Substitutions in an antibody Fv against a DUF3039 domain-containing protein

An arginine stands out on one strand of this binding site, a positive charge on a surface otherwise rich in acidic loops and small hydrophobic patches. It belongs to our target, a DUF3039 domain-containing protein from Actinomycetes, and the binder is an antibody Fv. Every structure here is predicted, and every verdict on binding is computed from those models rather than measured.

Target sequence: MEHELRAEYADGSSPDDIDPAVKTWHVVREGDGLTGMCGHELDPGAAVRSVDLWGTGKVPICHSCGALYLRESP

Starting design: VH: EVQLVQSGAEVKKPGESLKISCKGSGYIFIAYWLGWVRQMPGKGLEWMGIILPYRGKTRYSPSFQGQVTISADKSITTAYLQWSSLKASDTAMYYCARVFSQFALNYWGQGTLVTVSS VL: DIVMTQTPLSSPVTLGQPASISCRSSQSLLDKDGVNHLSWLQQRPGQPPRLLIYDATLRASGVPDRFSGSGAGTDFTLKISRVEAEDVGVYYCMQTLQLPGTFGGGTKVEIK

Numbering runs sequentially along each chain, and binder residues are marked heavy or light. In the starting model, light Asp31 and Asp33 form salt bridges with that arginine, target Arg49. Heavy CDR3 pairs its backbone with target Val48, heavy CDR1 lies against target Glu4, Arg6, Asp32 and Leu34, and heavy CDR2 faces the loops carrying target Asp16 and Pro44. Each step alters the best design so far, which we call the template.

Step 1. Light D33P replaces a CDR1 aspartate that pairs with target Arg49 and rests against target Val59. From the prediction, it seems that the variant binds about as strongly as the template, which stays in place. The proline only grazes target Lys58 and Val59, and light Val35 leaves target Leu53. The lost salt bridge looks dispensable, perhaps because light Asp31 still offers the arginine a countercharge.

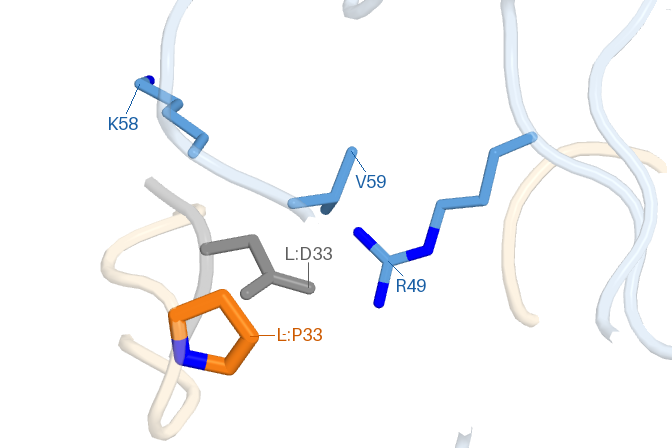
Light D33P, with the old side chain in gray, the new one in orange, and target Arg49, Lys58 and Val59 in blue. Only one of the repeated predictions is pictured each time, with dashes for its possible hydrogen bonds; only those that persist from model to model count as bonds in the text.

Step 2. Heavy L52N puts an amide where a CDR2 leucine leans on target Pro44 and Gly45. Here the model has the variant binding better, and it becomes the template. The asparagine itself hardly reaches target Asp16 and Gly45, but heavy Trp33 gains a hydrogen bond to the target Gly45 backbone and heavy Ile30 meets target Leu34. A smaller, polar residue probably lets its neighbours settle against these loops.

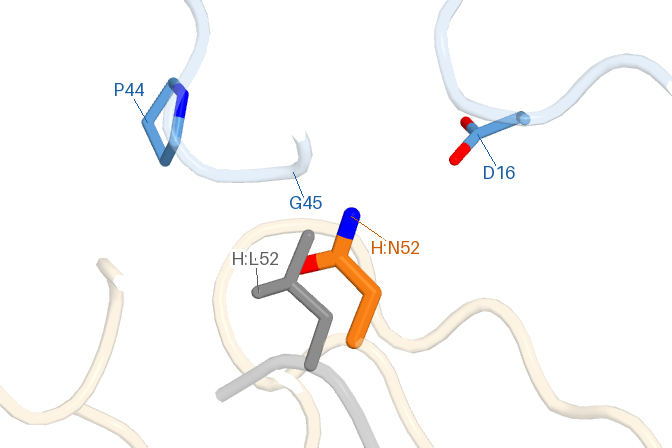
Heavy L52N beside target Asp16, Pro44 and Gly45.

Step 3. Heavy R59T shortens a CDR2 arginine that, in this template, donates a hydrogen bond to the backbone of target Asp16. The substitution may leave predicted binding just as strong, and it is not kept. Threonine finds no lasting partner, while heavy Tyr32 picks up target Val48. Either the hydrogen bond is worth little or the new packing offsets it.

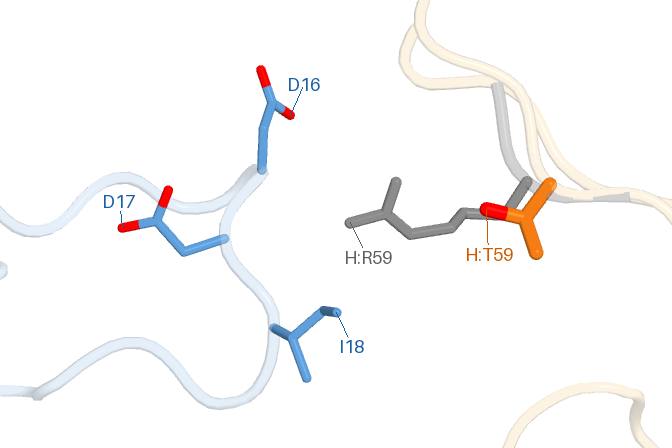
Heavy R59T with target Asp16, Asp17 and Ile18.

Step 4. Light L58I exchanges the CDR2 leucine lying against target Asp52, a helical residue, for its isomer. The binder bearing it performs like the template in the calculation, so leucine stays. Isoleucine makes the same contact, suggesting that this spot is indifferent to where the side chain branches.

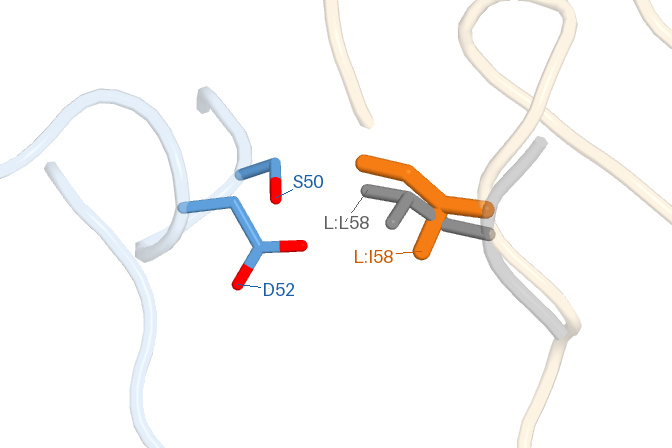
Light L58I near target Ser50 and Asp52.

Step 5. Heavy R98K changes the arginine at the base of CDR3, which forms a salt bridge with target Glu30. Against the template, it is predicted to leave binding unchanged, and we keep arginine. Lysine holds no steady contact. Heavy Ile30 loses target Leu34 and heavy Arg59 loses its bond to target Asp16, while heavy Ser101 moves against target Arg49. The bridge to target Glu30 is apparently not essential.

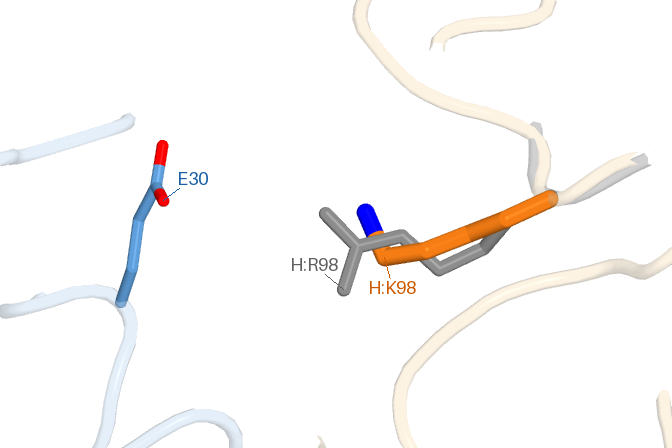
Heavy R98K and target Glu30.

Step 6. Light D33S returns to the aspartate that touches target Arg49 and Val59. The variant is expected to show binding on par with the template and is set aside. Serine hydrogen-bonds to target Arg49, while heavy Tyr32 gains target Val48 and heavy Arg59 gains target Ile18. As with proline, the negative charge seems optional here.

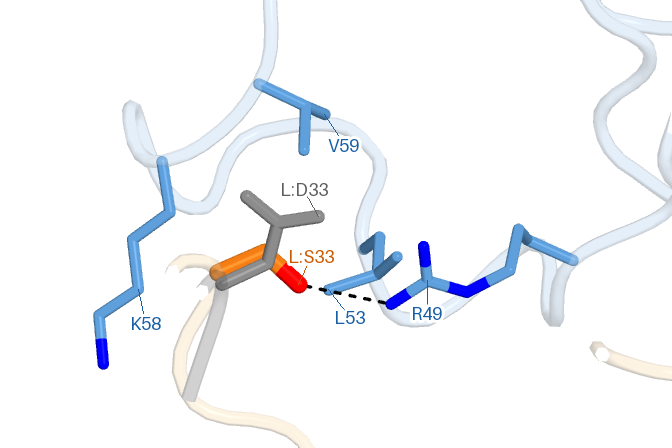
Light D33S among target Arg49, Leu53, Lys58 and Val59.

Step 7. Heavy A31W puts an indole on a CDR1 alanine that sits against target Gly33 and Leu34, its backbone hydrogen-bonded to target Arg6. In the prediction, this variant seems to bind far less strongly than the template, and it is dropped. The complex cannot be modelled reliably, so there are no new contacts to read. Most likely a space that suits a methyl group cannot take tryptophan.

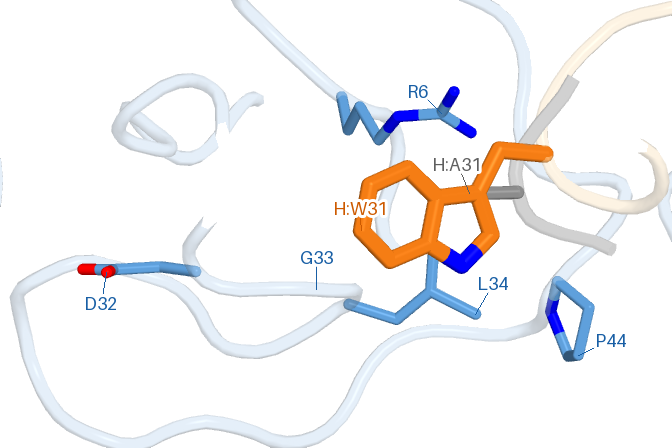
Heavy A31W with target Arg6, Asp32, Gly33, Leu34 and Pro44.

Step 8. Light D33L makes the aspartate beside target Arg49 and Val59 hydrophobic. The computed verdict is that it binds about the same, so the template stands. Leucine lies against target Trp25 and Val59, and heavy Gln102 and light His37 take up contacts with target Arg49. Heavy CDR1 loses some packing on target Asp32 and Gly33. With such different side chains tolerated, light position 33 appears permissive.

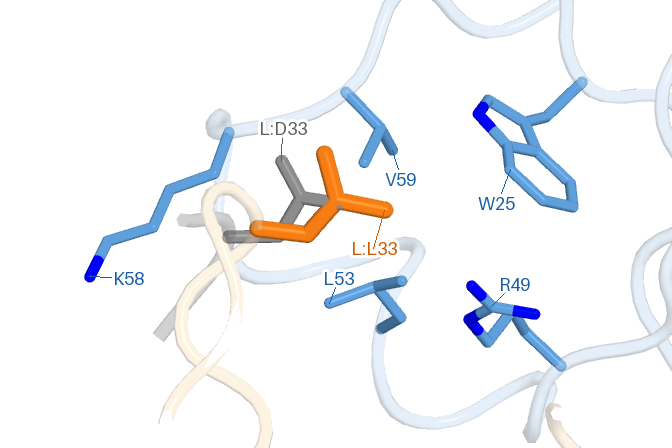
Light D33L among target Trp25, Arg49, Leu53, Lys58 and Val59.

Step 9. Heavy S101R replaces a CDR3 serine that just brushes target Val48, Arg49 and Ser50. The model suggests this may render the binder weaker than the template, and serine stays. The new arginine presses against target Arg49, bringing like charges together. Heavy Gln102 loses its backbone bond to target Val48, and heavy Tyr32 its packing on target Glu4. Repulsion and bulk plausibly outweigh the contacts gained around target Asp16, Pro44 and Gly45.

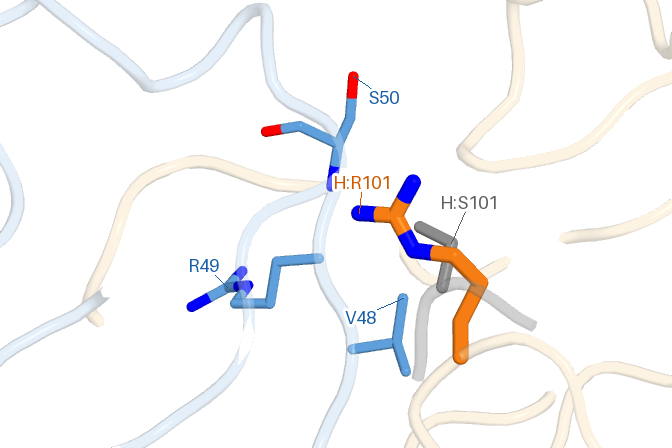
Heavy S101R alongside target Val48, Arg49 and Ser50.

Step 10. Heavy I28K places a charge where a CDR1 isoleucine touches target Asp32. The binder carrying it matches the template in predicted binding and is not taken forward. Lysine lies against target Leu34 without forming a salt bridge to the aspartate, and heavy Tyr32 gains target Val48. This looks like an even trade of peripheral contacts.

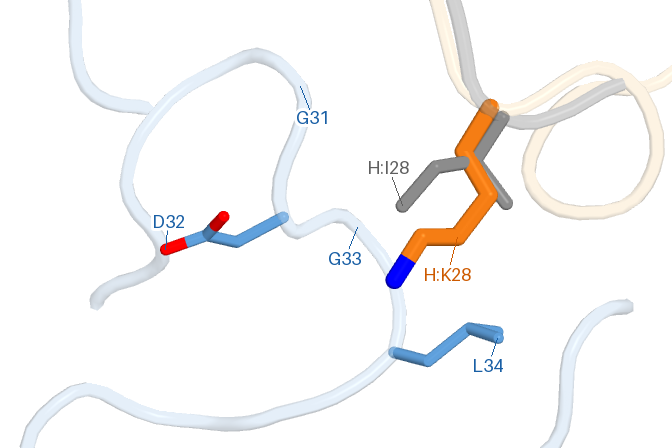
Heavy I28K by target Gly31, Asp32, Gly33 and Leu34.

Step 11. Heavy A31K gives a long, flexible side chain to the alanine that meets target Arg6, Gly33 and Leu34. It is predicted to make a poorer binder than the template, so alanine remains. Lysine keeps those contacts, adding a salt bridge to target Glu4 and a hydrogen bond to the target Gly33 backbone. However, its charge sits close to target Arg6, and heavy Ile28, Ile30 and Arg98 all lose contacts. Taken with tryptophan, this points to limited room, probably compounded here by repulsion.

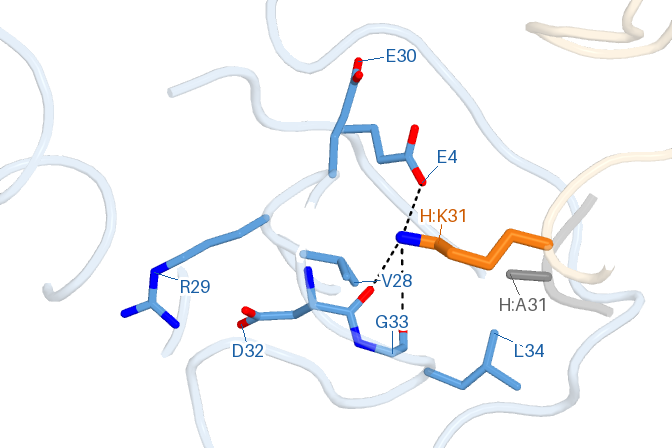
Heavy A31K with target Glu4, Glu30, Asp32, Gly33 and Leu34.

Step 12. Heavy N52K changes the CDR2 asparagine that skims target Asp16 and Gly45. We expect from the model that this variant binds more weakly than the template, and asparagine is retained. Lysine rests on target Gly45 and bonds to its backbone, and nearby aromatics gain packing. But heavy Ala31 loses its backbone bond to target Arg6, and heavy Ile28 and Ile30 lose their contacts. Like leucine, lysine may be too large to let heavy CDR1 seat well.

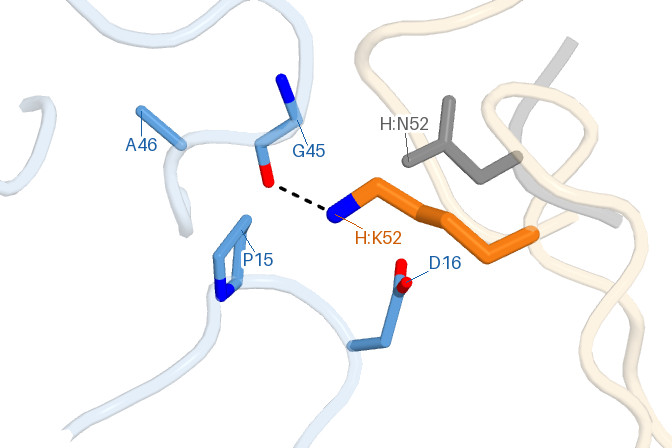
Heavy N52K beside target Pro15, Asp16, Gly45 and Ala46.

Step 13. Heavy S101K revisits the serine in glancing contact with target Val48, Arg49 and Ser50. It appears from the calculation to bind less strongly than the template and is discarded. Lysine packs against that whole stretch and target Glu4, with some gains elsewhere, yet heavy Ile28, Ala31 and Tyr32 each lose packing. As with arginine, a long cation next to target Arg49 seems to disturb the surrounding fit.

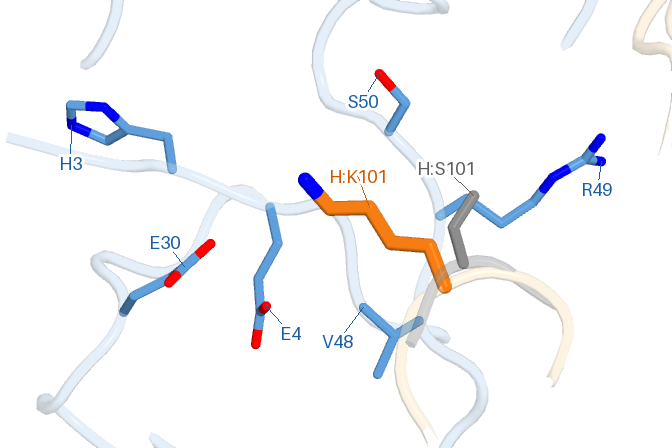
Heavy S101K with target Glu4, Val48, Arg49 and Ser50.

Step 14. Heavy W33R replaces the CDR1 tryptophan that hydrogen-bonds to the backbone of target Gly45. The upshot is much the same predicted binding, and tryptophan stays. Arginine preserves that bond, although heavy Arg55 loses its salt bridge and heavy Arg59 its hydrogen bond to target Asp16. A donor may matter more here than an aromatic ring.

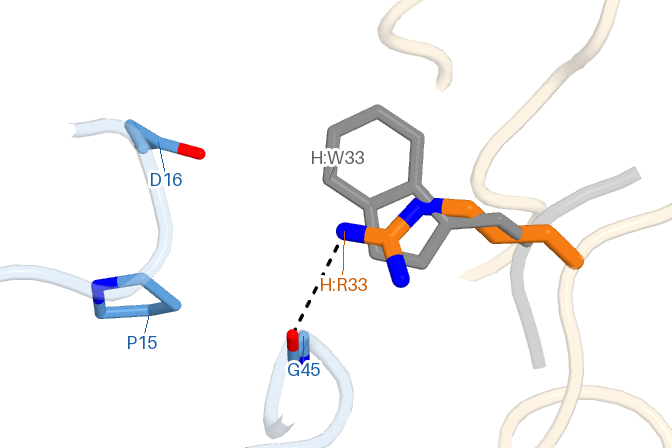
Heavy W33R near target Pro15, Asp16 and Gly45.

Step 15. Light G34Q adds a side chain to a CDR1 glycine that scarcely meets target Lys58. This may leave the binder as potent as the template, going by the model, and it is not adopted. Glutamine lies along target Lys58 and no other contact changes. Touching a flexible lysine probably buys little.

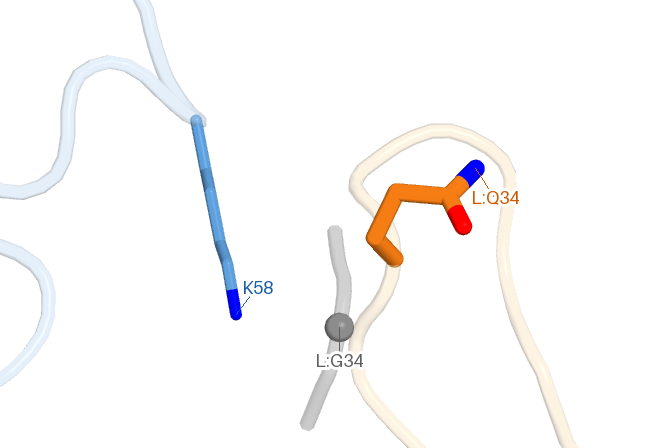
Light G34Q and target Lys58.

Step 16. Heavy K57T shortens a CDR2 lysine that, in the template, only skirts target Asp16. The binder bearing it outperforms the template by a wide predicted margin and takes its place. Threonine both hydrogen-bonds to target Asp16 and packs against it. Heavy Trp33 also closes on that aspartate, heavy Tyr32 meets target Val48, and heavy Ile30 pairs its backbone with target Gly45. The costs are the heavy Arg55 bridge to target Asp43, the heavy Arg98 bridge to target Glu30, and the heavy Ile28 contact with target Asp32. A short hydroxyl side chain seems to allow a closer fit than the mobile lysine, despite the latter's complementary charge.

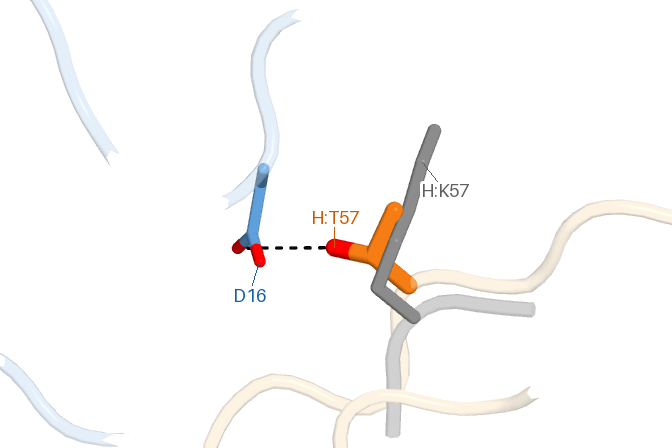
Heavy K57T and target Asp16.

Step 17. Heavy Q102N removes a methylene from the CDR3 glutamine whose backbone pairs with that of target Val48. Against the template, it is predicted to give a better binder, and it is carried forward. Asparagine keeps the pairing and adds a hydrogen bond to target Arg49, while heavy Ser101 now rests on that arginine and bonds to the target Ser50 backbone. The shorter amide probably draws the loop snugly along the strand.

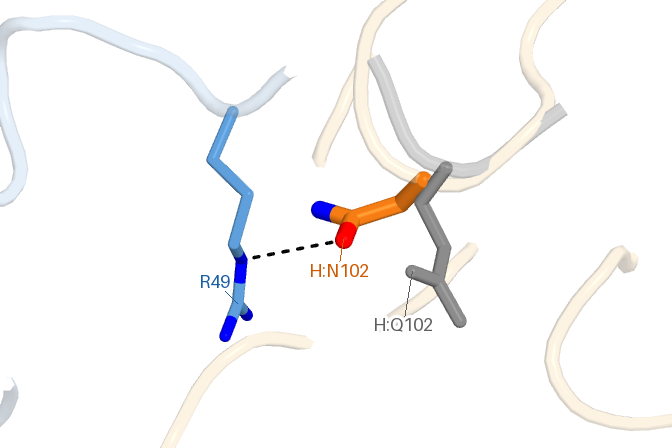
Heavy Q102N and target Arg49.

Step 18. Heavy F100Y adds a hydroxyl to the CDR3 phenylalanine covering target Val48. The variant is expected to bind on a par with the template, so phenylalanine remains. Tyrosine covers the same valine and its hydroxyl finds no target partner, suggesting that the ring does the work.

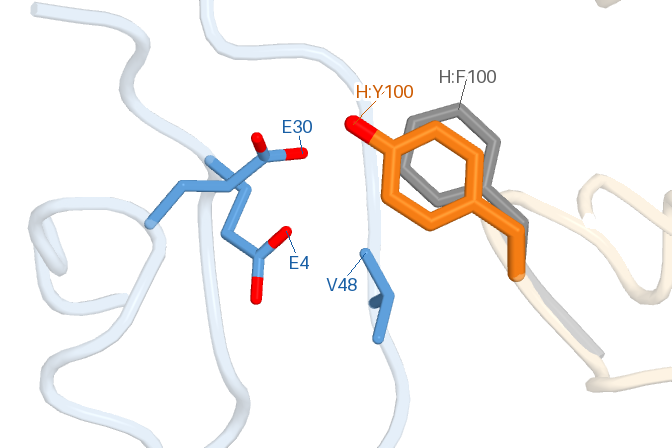
Heavy F100Y with target Glu4, Glu30 and Val48.

The best design in the series carries heavy L52N, K57T and Q102N. It is predicted to bind far better than the start, and its interface is modelled with confidence.

Final design: VH: EVQLVQSGAEVKKPGESLKISCKGSGYIFIAYWLGWVRQMPGKGLEWMGIINPYRGTTRYSPSFQGQVTISADKSITTAYLQWSSLKASDTAMYYCARVFSNFALNYWGQGTLVTVSS VL: DIVMTQTPLSSPVTLGQPASISCRSSQSLLDKDGVNHLSWLQQRPGQPPRLLIYDATLRASGVPDRFSGSGAGTDFTLKISRVEAEDVGVYYCMQTLQLPGTFGGGTKVEIK

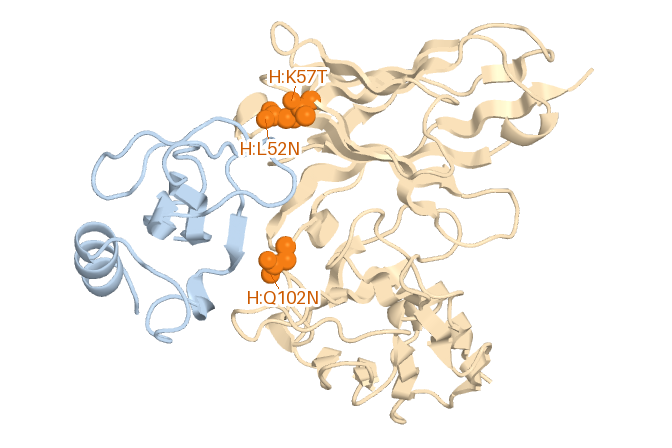
The whole final complex, with the target in pale blue, the binder in pale orange, and side chains that differ from the start as orange spheres.

The predictions favor compact polar side chains at two places on this target. Around target Asp16, Pro44 and Gly45, they prefer heavy Asn52 and Thr57, accompanied by hydrogen-bond donors at heavy positions 33 and 55. Along target Val48 to Ser50, they prefer heavy Ser101 and Asn102, with the backbone pairing intact and either aromatic tested at heavy position 100. Heavy position 31 is best kept small, its backbone bonded to target Arg6. Heavy Tyr32 on target Glu4 and light Asp31 on target Arg49 also belong to the final interface, though no substitution tests them.

Light position 33 accepts varied chemistry, and the substitutions tried at light 34 and 58 and heavy 28, 59 and 98 make little computed difference. What the predictions disfavor is bulky or long cationic side chains at heavy 31, 52 and 101. Acidic as this site is, the models reward a close, hydrogen-bonded fit over added positive charge.